User: What surface does this minibinder cover on its target, a DUF4440 domain-containing protein from Mycobacteroides?

Target: MTTSEYRPATTAEGHPAAWASAFNTLDPDNTDKFNSEDTIFIPEPGYVLKGPGPLRAAMQEFMNLGLPIQERIRHVYESNGIALVIVDWKVEGEANGEYVSLSGTGADVIQRGSDGRWRYLIDNPFGTA

Starting binder: MKEEIKERLEKVSELLKEILEELENRKENYFYPWGLEVIKQILKKLREKVDDEEDEEERERMRRVLRRLYRQYRRTRRAYQRRRRQ

In silico complex, binder last:
């Protein structure tokens, strides 16, 4: 339990690793720091969640799987404080005695805030589906 | 081995009941489907283990349990899709 750890990255390219580190604590207080009041989350194509309550609940549900995430950047395209991030992600491990694996390729939009830190504007983990 | 598989099948049923209860009782219109996807993968792997059982009577008994669990899974997933539309 730390109050200042897991801060959003100061570069667009650093955002995926910073977020993954926060996610892997399995504490939604840490991933909440990567959202703003304008953030939307798209947990599956065509389904949009808005607002801090729904976003935190969705992240808690993902974390309840107890599986760590790994991310690999494909592309980061930055212009004028906005970046498009194409990232391959995977969560995998043991659940109920079985090895499970979930993966996708995200198409996220991140935005640099007035504090110089990058947060999600659109968190879109199945963006290329 | 057989008892281990039966325990895992029972656990899947319990997880699906929890999800369905949340979908029916939760007032907020948000639910995240990752747990259902994990359950789907678990069911697929358990089916493979059941299909490998050499004892025909035991294999068929466990297949009947699996068919019930797949129906329960599909019912729960449909309940999720209905809530998603709200």
């Amino acid at each position: 339990m730390t109050t200042s750890e897991y801060r959003p990255a100061t570069t667009a390219e650093g955002h995926p690793a910073a977020w993954a580190s926060a996610f892997n604590t399995l504490d939604p207080d840490n991933t909440d720091k990567f959202n703003s009041e304008d953030t939307i989350f798209i947990p599956e194509p065509g389904y949009v969640l808005k607002g801090p309550g729904p976003l935190r609940a969705a992240m808690q549900e993902f974390m309840n799987l107890g599986l760590p995430i790994q991310e690999r950047i494909r592309h980061v395209y930055e212009s004028n404080g906005i970046a498009l991030v194409i990232v391959d992600w995977k969560v995998e491990g043991e659940a109920n005695g079985e090895y499970v694996s979930l993966s996708g390729t995200g198409a996220d939009v991140i935005q640099r805030g007035s504090d110089g830190r990058w947060r999600y504007l659109i968190d879109n983990p199945f963006g290329t589906a | 081995m057989k008892e281990e598989i039966k325990e895992r099948l029972e656990k899947v049923s319990e997880l699906l009941k929890e999800i369905l209860e949340e979908l029916e009782n939760r007032k907020e219109n948000y639910f995240y489907p990752w747990g259902l996807e994990v359950i789907k993968q678990i069911l697929k792997k358990l089916r493979e283990k059941v299909d490998d059982e050499e004892d025909e009577e035991e294999r068929e008994r466990m297949r009947r349990v699996l068919r019930r669990l797949y129906r329960q899974y599909r019912r729960t997933r449909r309940a999720y899709q209905r809530r998603r539309r709200q």

Expert: It covers a hydrophobic patch formed by target F62, L65, V100 and L102, bordered by acidic E44, E61 and E98. The binder's second helix lies across the patch, while its first and third reach the flanking loops. All structures and binding changes here are computed predictions, not measurements. Each design modifies the incumbent, the best design so far.

User: Would Y32F, Q41R and L46Y be a step backward? Binder Y32 touches target P43, A58 and E61, Q41 meets target V100 and S101, and L46 grazes target E98.

Expert: Yes, predicted binding worsens greatly, and no reliable pose emerges. Losing the tyrosine hydroxyl or glutamine's hydrogen bond to the target S101 backbone may contribute.

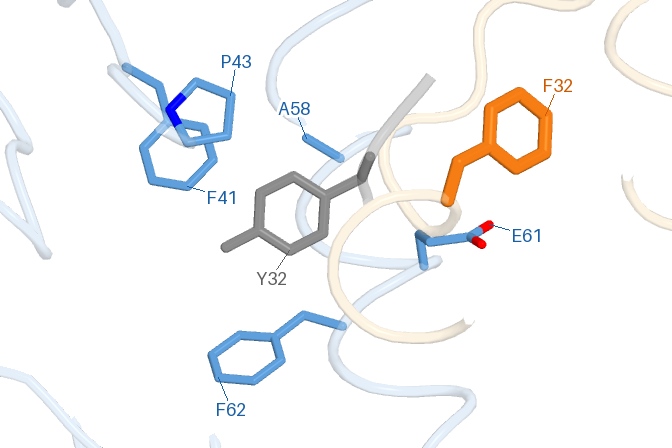
Y32F overlaid on the incumbent's pose near target P43, A58 and E61, with the old side chain gray, the new orange and target residues blue. Here and below, any dashes link polar atoms that lie close in one sampled model; the text counts only contacts that most of the models share.

User: Should I prioritize Y30W, P33L and K49R? Binder Y30 rests on target P54 and A57, P33 meets target E44, and K49 brushes target E98.

Expert: No, predicted binding falls. The binder's placement is uncertain, but larger side chains might crowd the start of its second helix.

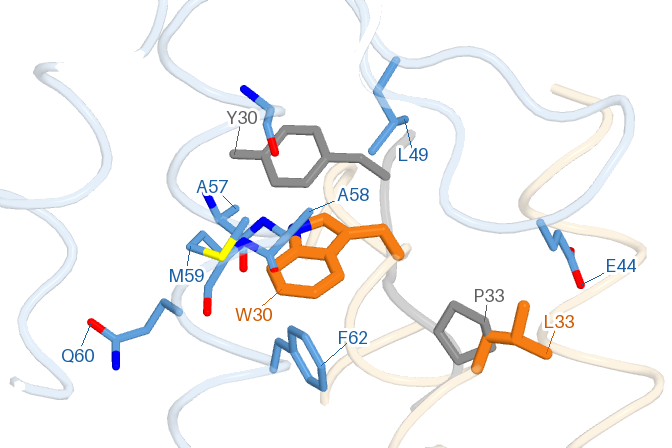
Y30W and P33L overlaid on the incumbent's pose near target E44, P54 and A57.

User: Is the R8H, Y32H, Q41I variant a stronger binder? Besides revisiting two positions, it replaces R8, which hydrogen-bonds to target N96 and G97 and pairs with E98.

Expert: No, it is predicted to be weaker, with no dependable pose. Mostly neutral histidine would probably forfeit the salt bridge, and isoleucine cannot supply glutamine's side-chain hydrogen bond.

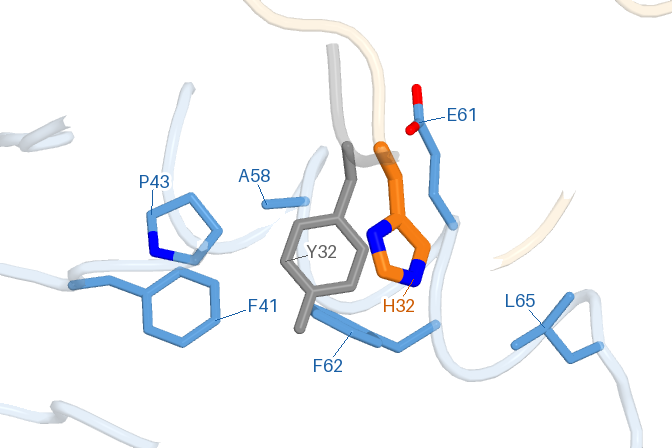
Y32H beside target P43, A58 and E61.

User: How do Y32W, W34M and K45Y affect recognition? Binder Y32 borders target E61, W34 sits against target F62, L65 and F126, and K45 contacts target E98 and the Y99 backbone.

Expert: Predicted recognition suffers badly. Without a trustworthy pose, contacts cannot explain the loss or single out a substitution.

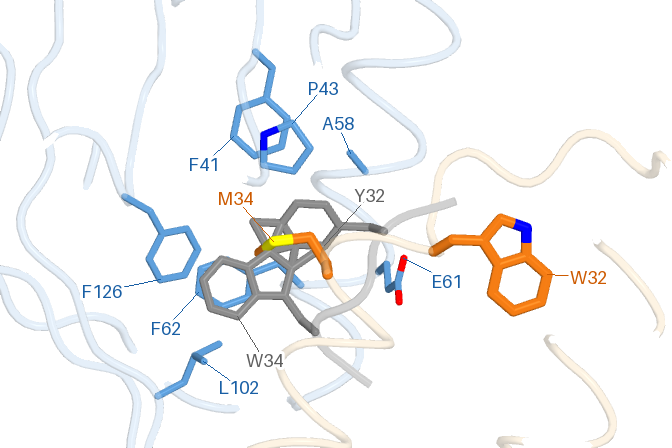
W34M and Y32W near target P43, F62 and F126.

User: Would R8P, Y30F and Q41P be a step backward? The original residues reach target N96, P54 and V100, respectively.

Expert: Yes, a large one in the predictions, leaving the pose unresolved. Binder positions 8 and 41 are helical, and proline lacks the amide hydrogen a helix uses, so both helices may be disturbed.

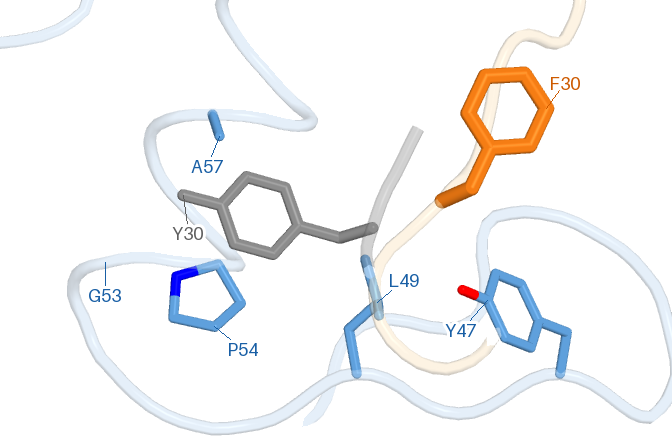
Y30F near target Y47, P54 and A57.

User: Should I prioritize Y30E, Y32L and W34I? They replace the aromatics facing target P54, A58 and F62, respectively.

Expert: No, computed binding drops sharply. No convincing placement emerges; removing so much aromatic surface at once may leave the patch poorly covered.

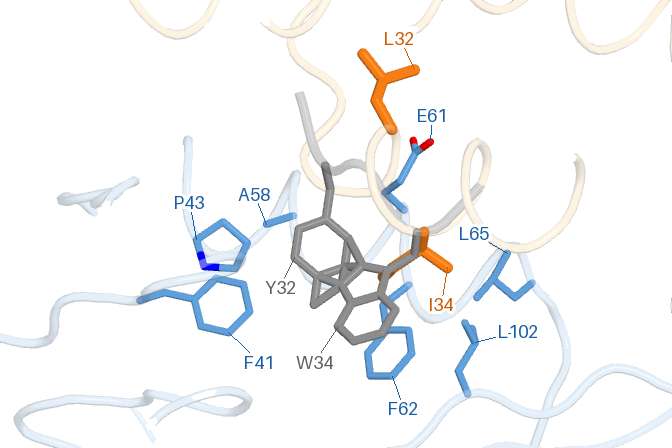
W34I and Y32L overlaid on the incumbent's pose near target A58, F62 and L65.

User: Is the R8K, Y30P, F31V variant stronger? Binder R8 holds the target's N96 loop, Y30 lies on target P54 and A57, and F31 leans on target E61.

Expert: Yes, it is predicted to be stronger and becomes the incumbent. Binder K8 keeps the backbone hydrogen bond to target N96 and the E98 salt bridge. P30 makes a backbone hydrogen bond with target Y47, and V31 nestles against target P43, A58 and F62, while binder Y32 leaves A58. Smaller, more constrained residues may seat this corner better, though no substitution is tested alone.

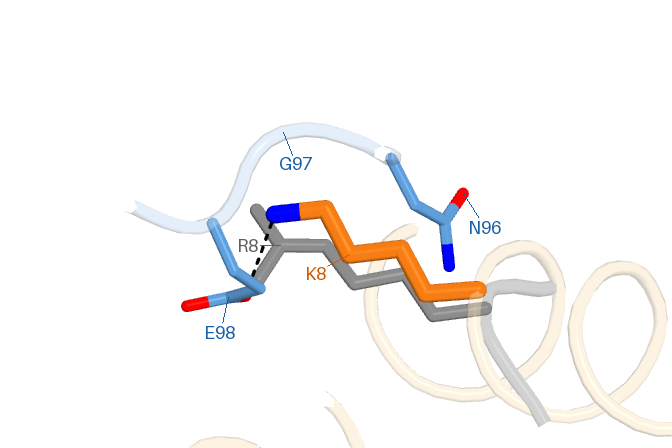
R8K beside target N96, G97 and E98.

User: What do K11Q, V31D and E37W do to recognition? Binder K11 touches target N96, V31 has those new nonpolar neighbours, and E37 meets target L102.

Expert: Modelled recognition suffers greatly, with no reliable pose. Placing charged aspartate against nonpolar surface is a plausible cause, since shedding its water is costly.

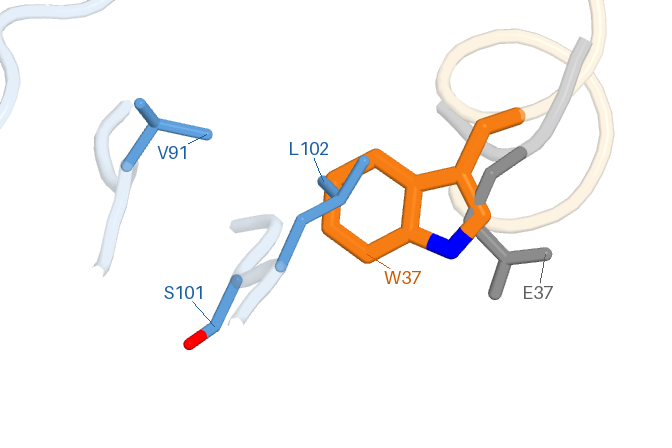
E37W overlaid on the incumbent's pose near target V91, S101 and L102.

User: Would E24R, W34L and I42E set the binder back? E24 has no steady target contact, W34 now touches target F23, F62, L65, W89, V91, L102 and F126, and I42 meets target A95, N96 and E98.

Expert: Yes, predicted binding worsens greatly, and the pose shifts. Binder L34 reaches only target E61, F62, L65 and L102, neither R24 nor E42 makes steady contact, and K8 loses its hydrogen bond to target N96. Glutamate at 42 may both sacrifice packing and repel target E98.

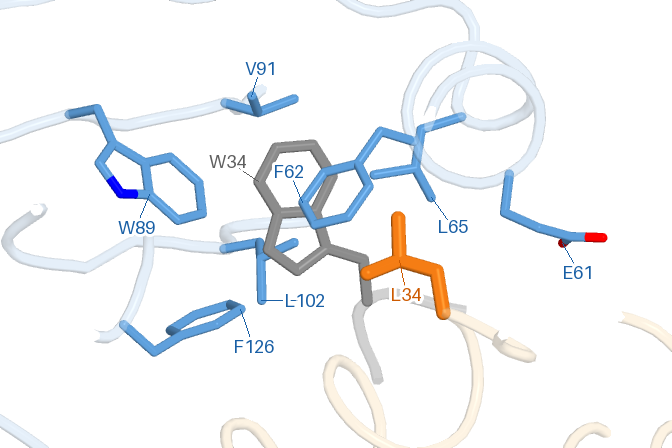
W34L among target F62, L65, W89 and L102.

User: Should I prioritize P30L, V31I and R84L? Binder P30 bonds to target Y47, V31 touches target P43, A58 and F62, and R84 lies against target Y47 while salt-bridging E44.

Expert: No, expected binding falls. Binder L30 only grazes target E61, I31 loses target F62, and W34 loses target F126. L84 preserves the packing but cannot form the salt bridge, so lost polar interactions may share the blame.

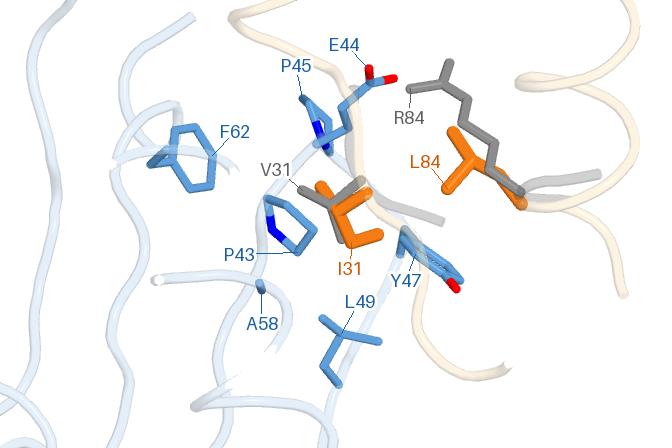
V31I and R84L near target P43, E44, Y47 and A58.

User: Is the P33K, W34F, G35E variant stronger? Binder P33 meets target E44 and F62, W34 covers the hydrophobic patch, and G35 skims target L65.

Expert: No, it is modelled as weaker. Binder K33 hardly reaches target E44, and F34 retains target F62, W89, L102 and F126. E35 touches target L65 but approaches E61, suggesting charge repulsion. Hydrogen bonds to target Y47 and Y99 also disappear.

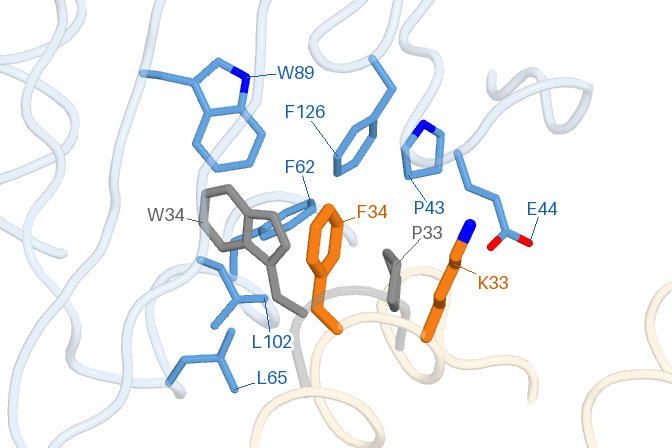
W34F and P33K near target E44, F62 and W89.

User: Could you explain how E37V, K45R and K49D affect recognition? Binder E37 touches target L102, K45 contacts target E98 and Y99, and K49 now salt-bridges that same E98.

Expert: Predicted recognition suffers severely. The pose is uncertain, but reversing the charge at 49 could turn attraction to target E98 into repulsion.

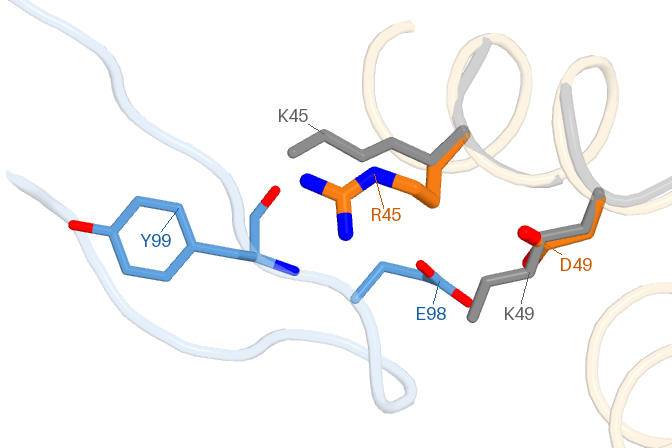
K45R and K49D overlaid on the incumbent's pose beside target E98 and Y99.

User: Would P30Y, Y32R and R84E be a step backward? Binder P30 bonds to target Y47, Y32 now just brushes target E61, and R84 pairs with target E44.

Expert: Yes, computed binding is far worse, with no credible pose. Binder E84 may repel target E44, and losing proline may loosen the binder's loop.

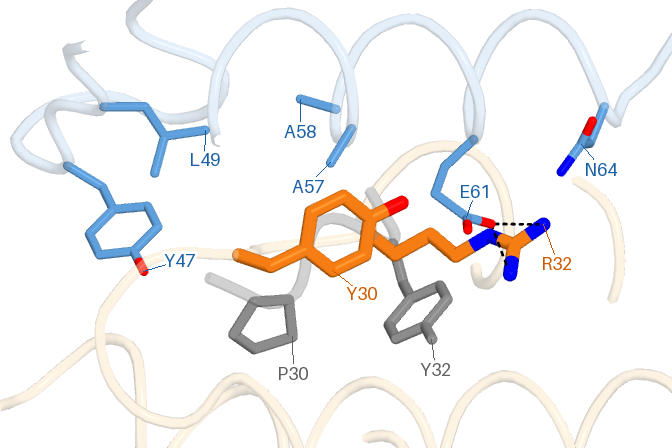
P30Y and Y32R near target Y47, A58 and E61.

User: Do Q41E, Y80F and R84Y deserve priority? Binder Q41 hydrogen-bonds to the target S101 backbone, while Y80 and R84 hold target E44 by a hydrogen bond and a salt bridge.

Expert: No, predicted binding falls. Binder E41 still touches target V100, Y84 rests on target Y47, and F80 scarcely reaches it. The polar interactions you mention vanish, which probably outweighs a new hydrogen bond from binder Y32 to target E44.

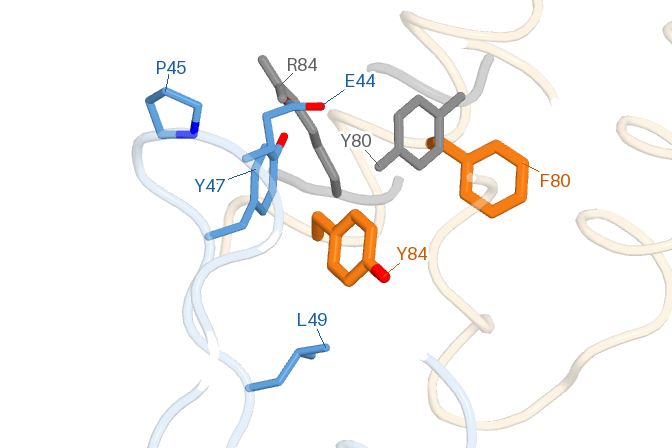
R84Y and Y80F near target E44 and Y47.

User: Is the G35K, V38I, K45R variant stronger? Binder G35 skims target L65, V38 meets target L65, V100 and L102, and K45 contacts target E98 and the Y99 backbone.

Expert: Yes, it is predicted to be stronger and becomes the incumbent. Binder K35 lies against target L65, I38 adds target L67, and R45 preserves lysine's contacts. Binder N29 gains a hydrogen bond to target E61, while P30 loses its bond to target Y47. Fuller coverage of the patch may explain the gain. K45R also appears in a losing design, so its own contribution is unclear.

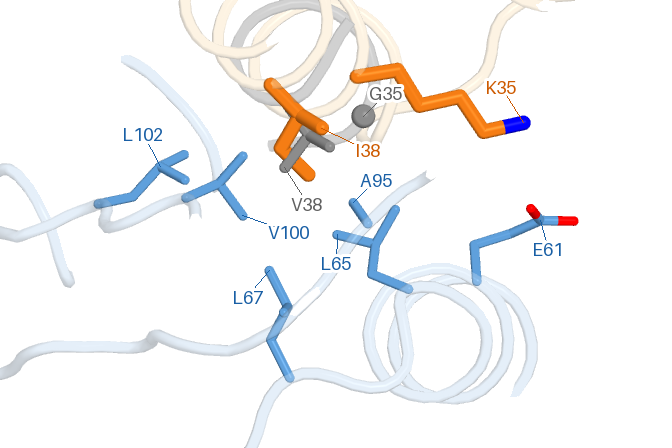
V38I and G35K near target L65, L67, V100 and L102.

User: How do L15D, N25K and W34M affect recognition? Binder L15 and N25, in the first helix, make no steady target contact, while W34 touches target F62, L65, W89, V91, L102 and F126.

Expert: Predicted recognition improves, making this the incumbent. Binder M34 touches only target F62, L65 and W89, and D15 and K25 remain without steady contacts, so the interface does not explain the gain. W34M also occurs in a much poorer design, so its value may depend on the surrounding sequence.

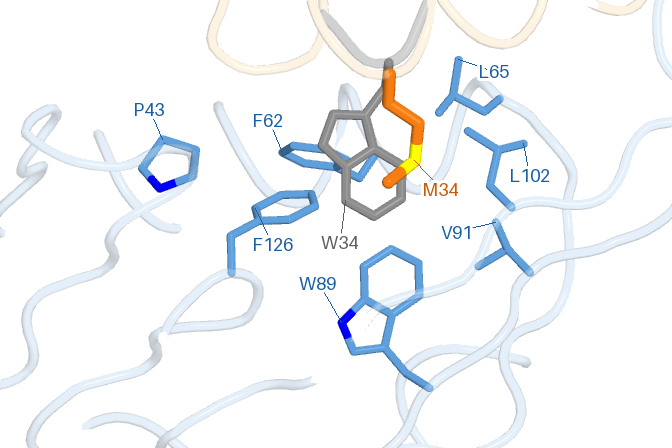
W34M among target F62, L65 and W89.

User: Which design is best overall?

Expert: This last incumbent, which carries R8K, L15D, N25K, Y30P, F31V, W34M, G35K, V38I and K45R. It is predicted to bind far better than the start, with a confidently modelled interface.

Final binder: MKEEIKEKLEKVSEDLKEILEELEKRKENPVYPMKLEIIKQILKRLREKVDDEEDEEERERMRRVLRRLYRQYRRTRRAYQRRRRQ

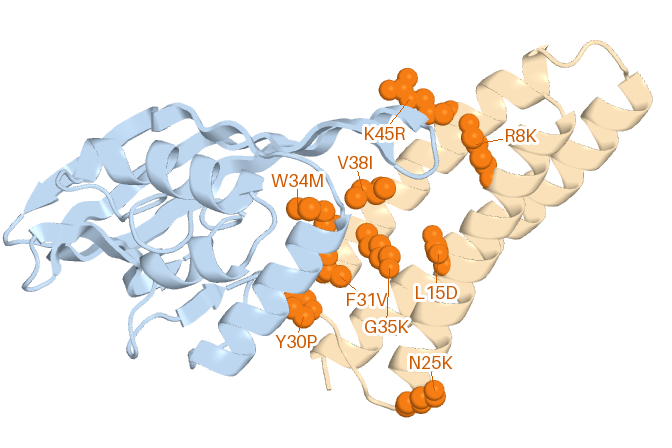
The final complex, with the target pale blue, the binder pale orange and side chains that differ from the start as orange spheres.

User: What does this target want from a binder?

Expert: The predictions favor a nonpolar centre: binder P30 and V31 at the start of the second helix, M34 and I38 over the target's F62 and L65 patch, and I42 against target A95. Around it, they favor positive side chains, with binder K8, R45 and K49 near target E98 and binder R84 at target E44. They also favor keeping hydrogen-bond donors, binder Q41 for the target S101 backbone and binder Y80 for target E44.

Because the substitutions come in groups, each preference is an inference. The predictions argue against proline at helical positions 8 and 41, stripping the polar partners from target E44, and acidic residues at binder positions 31, 35, 42, 49 and 84, where they would face nonpolar surface or the target's own negative charges.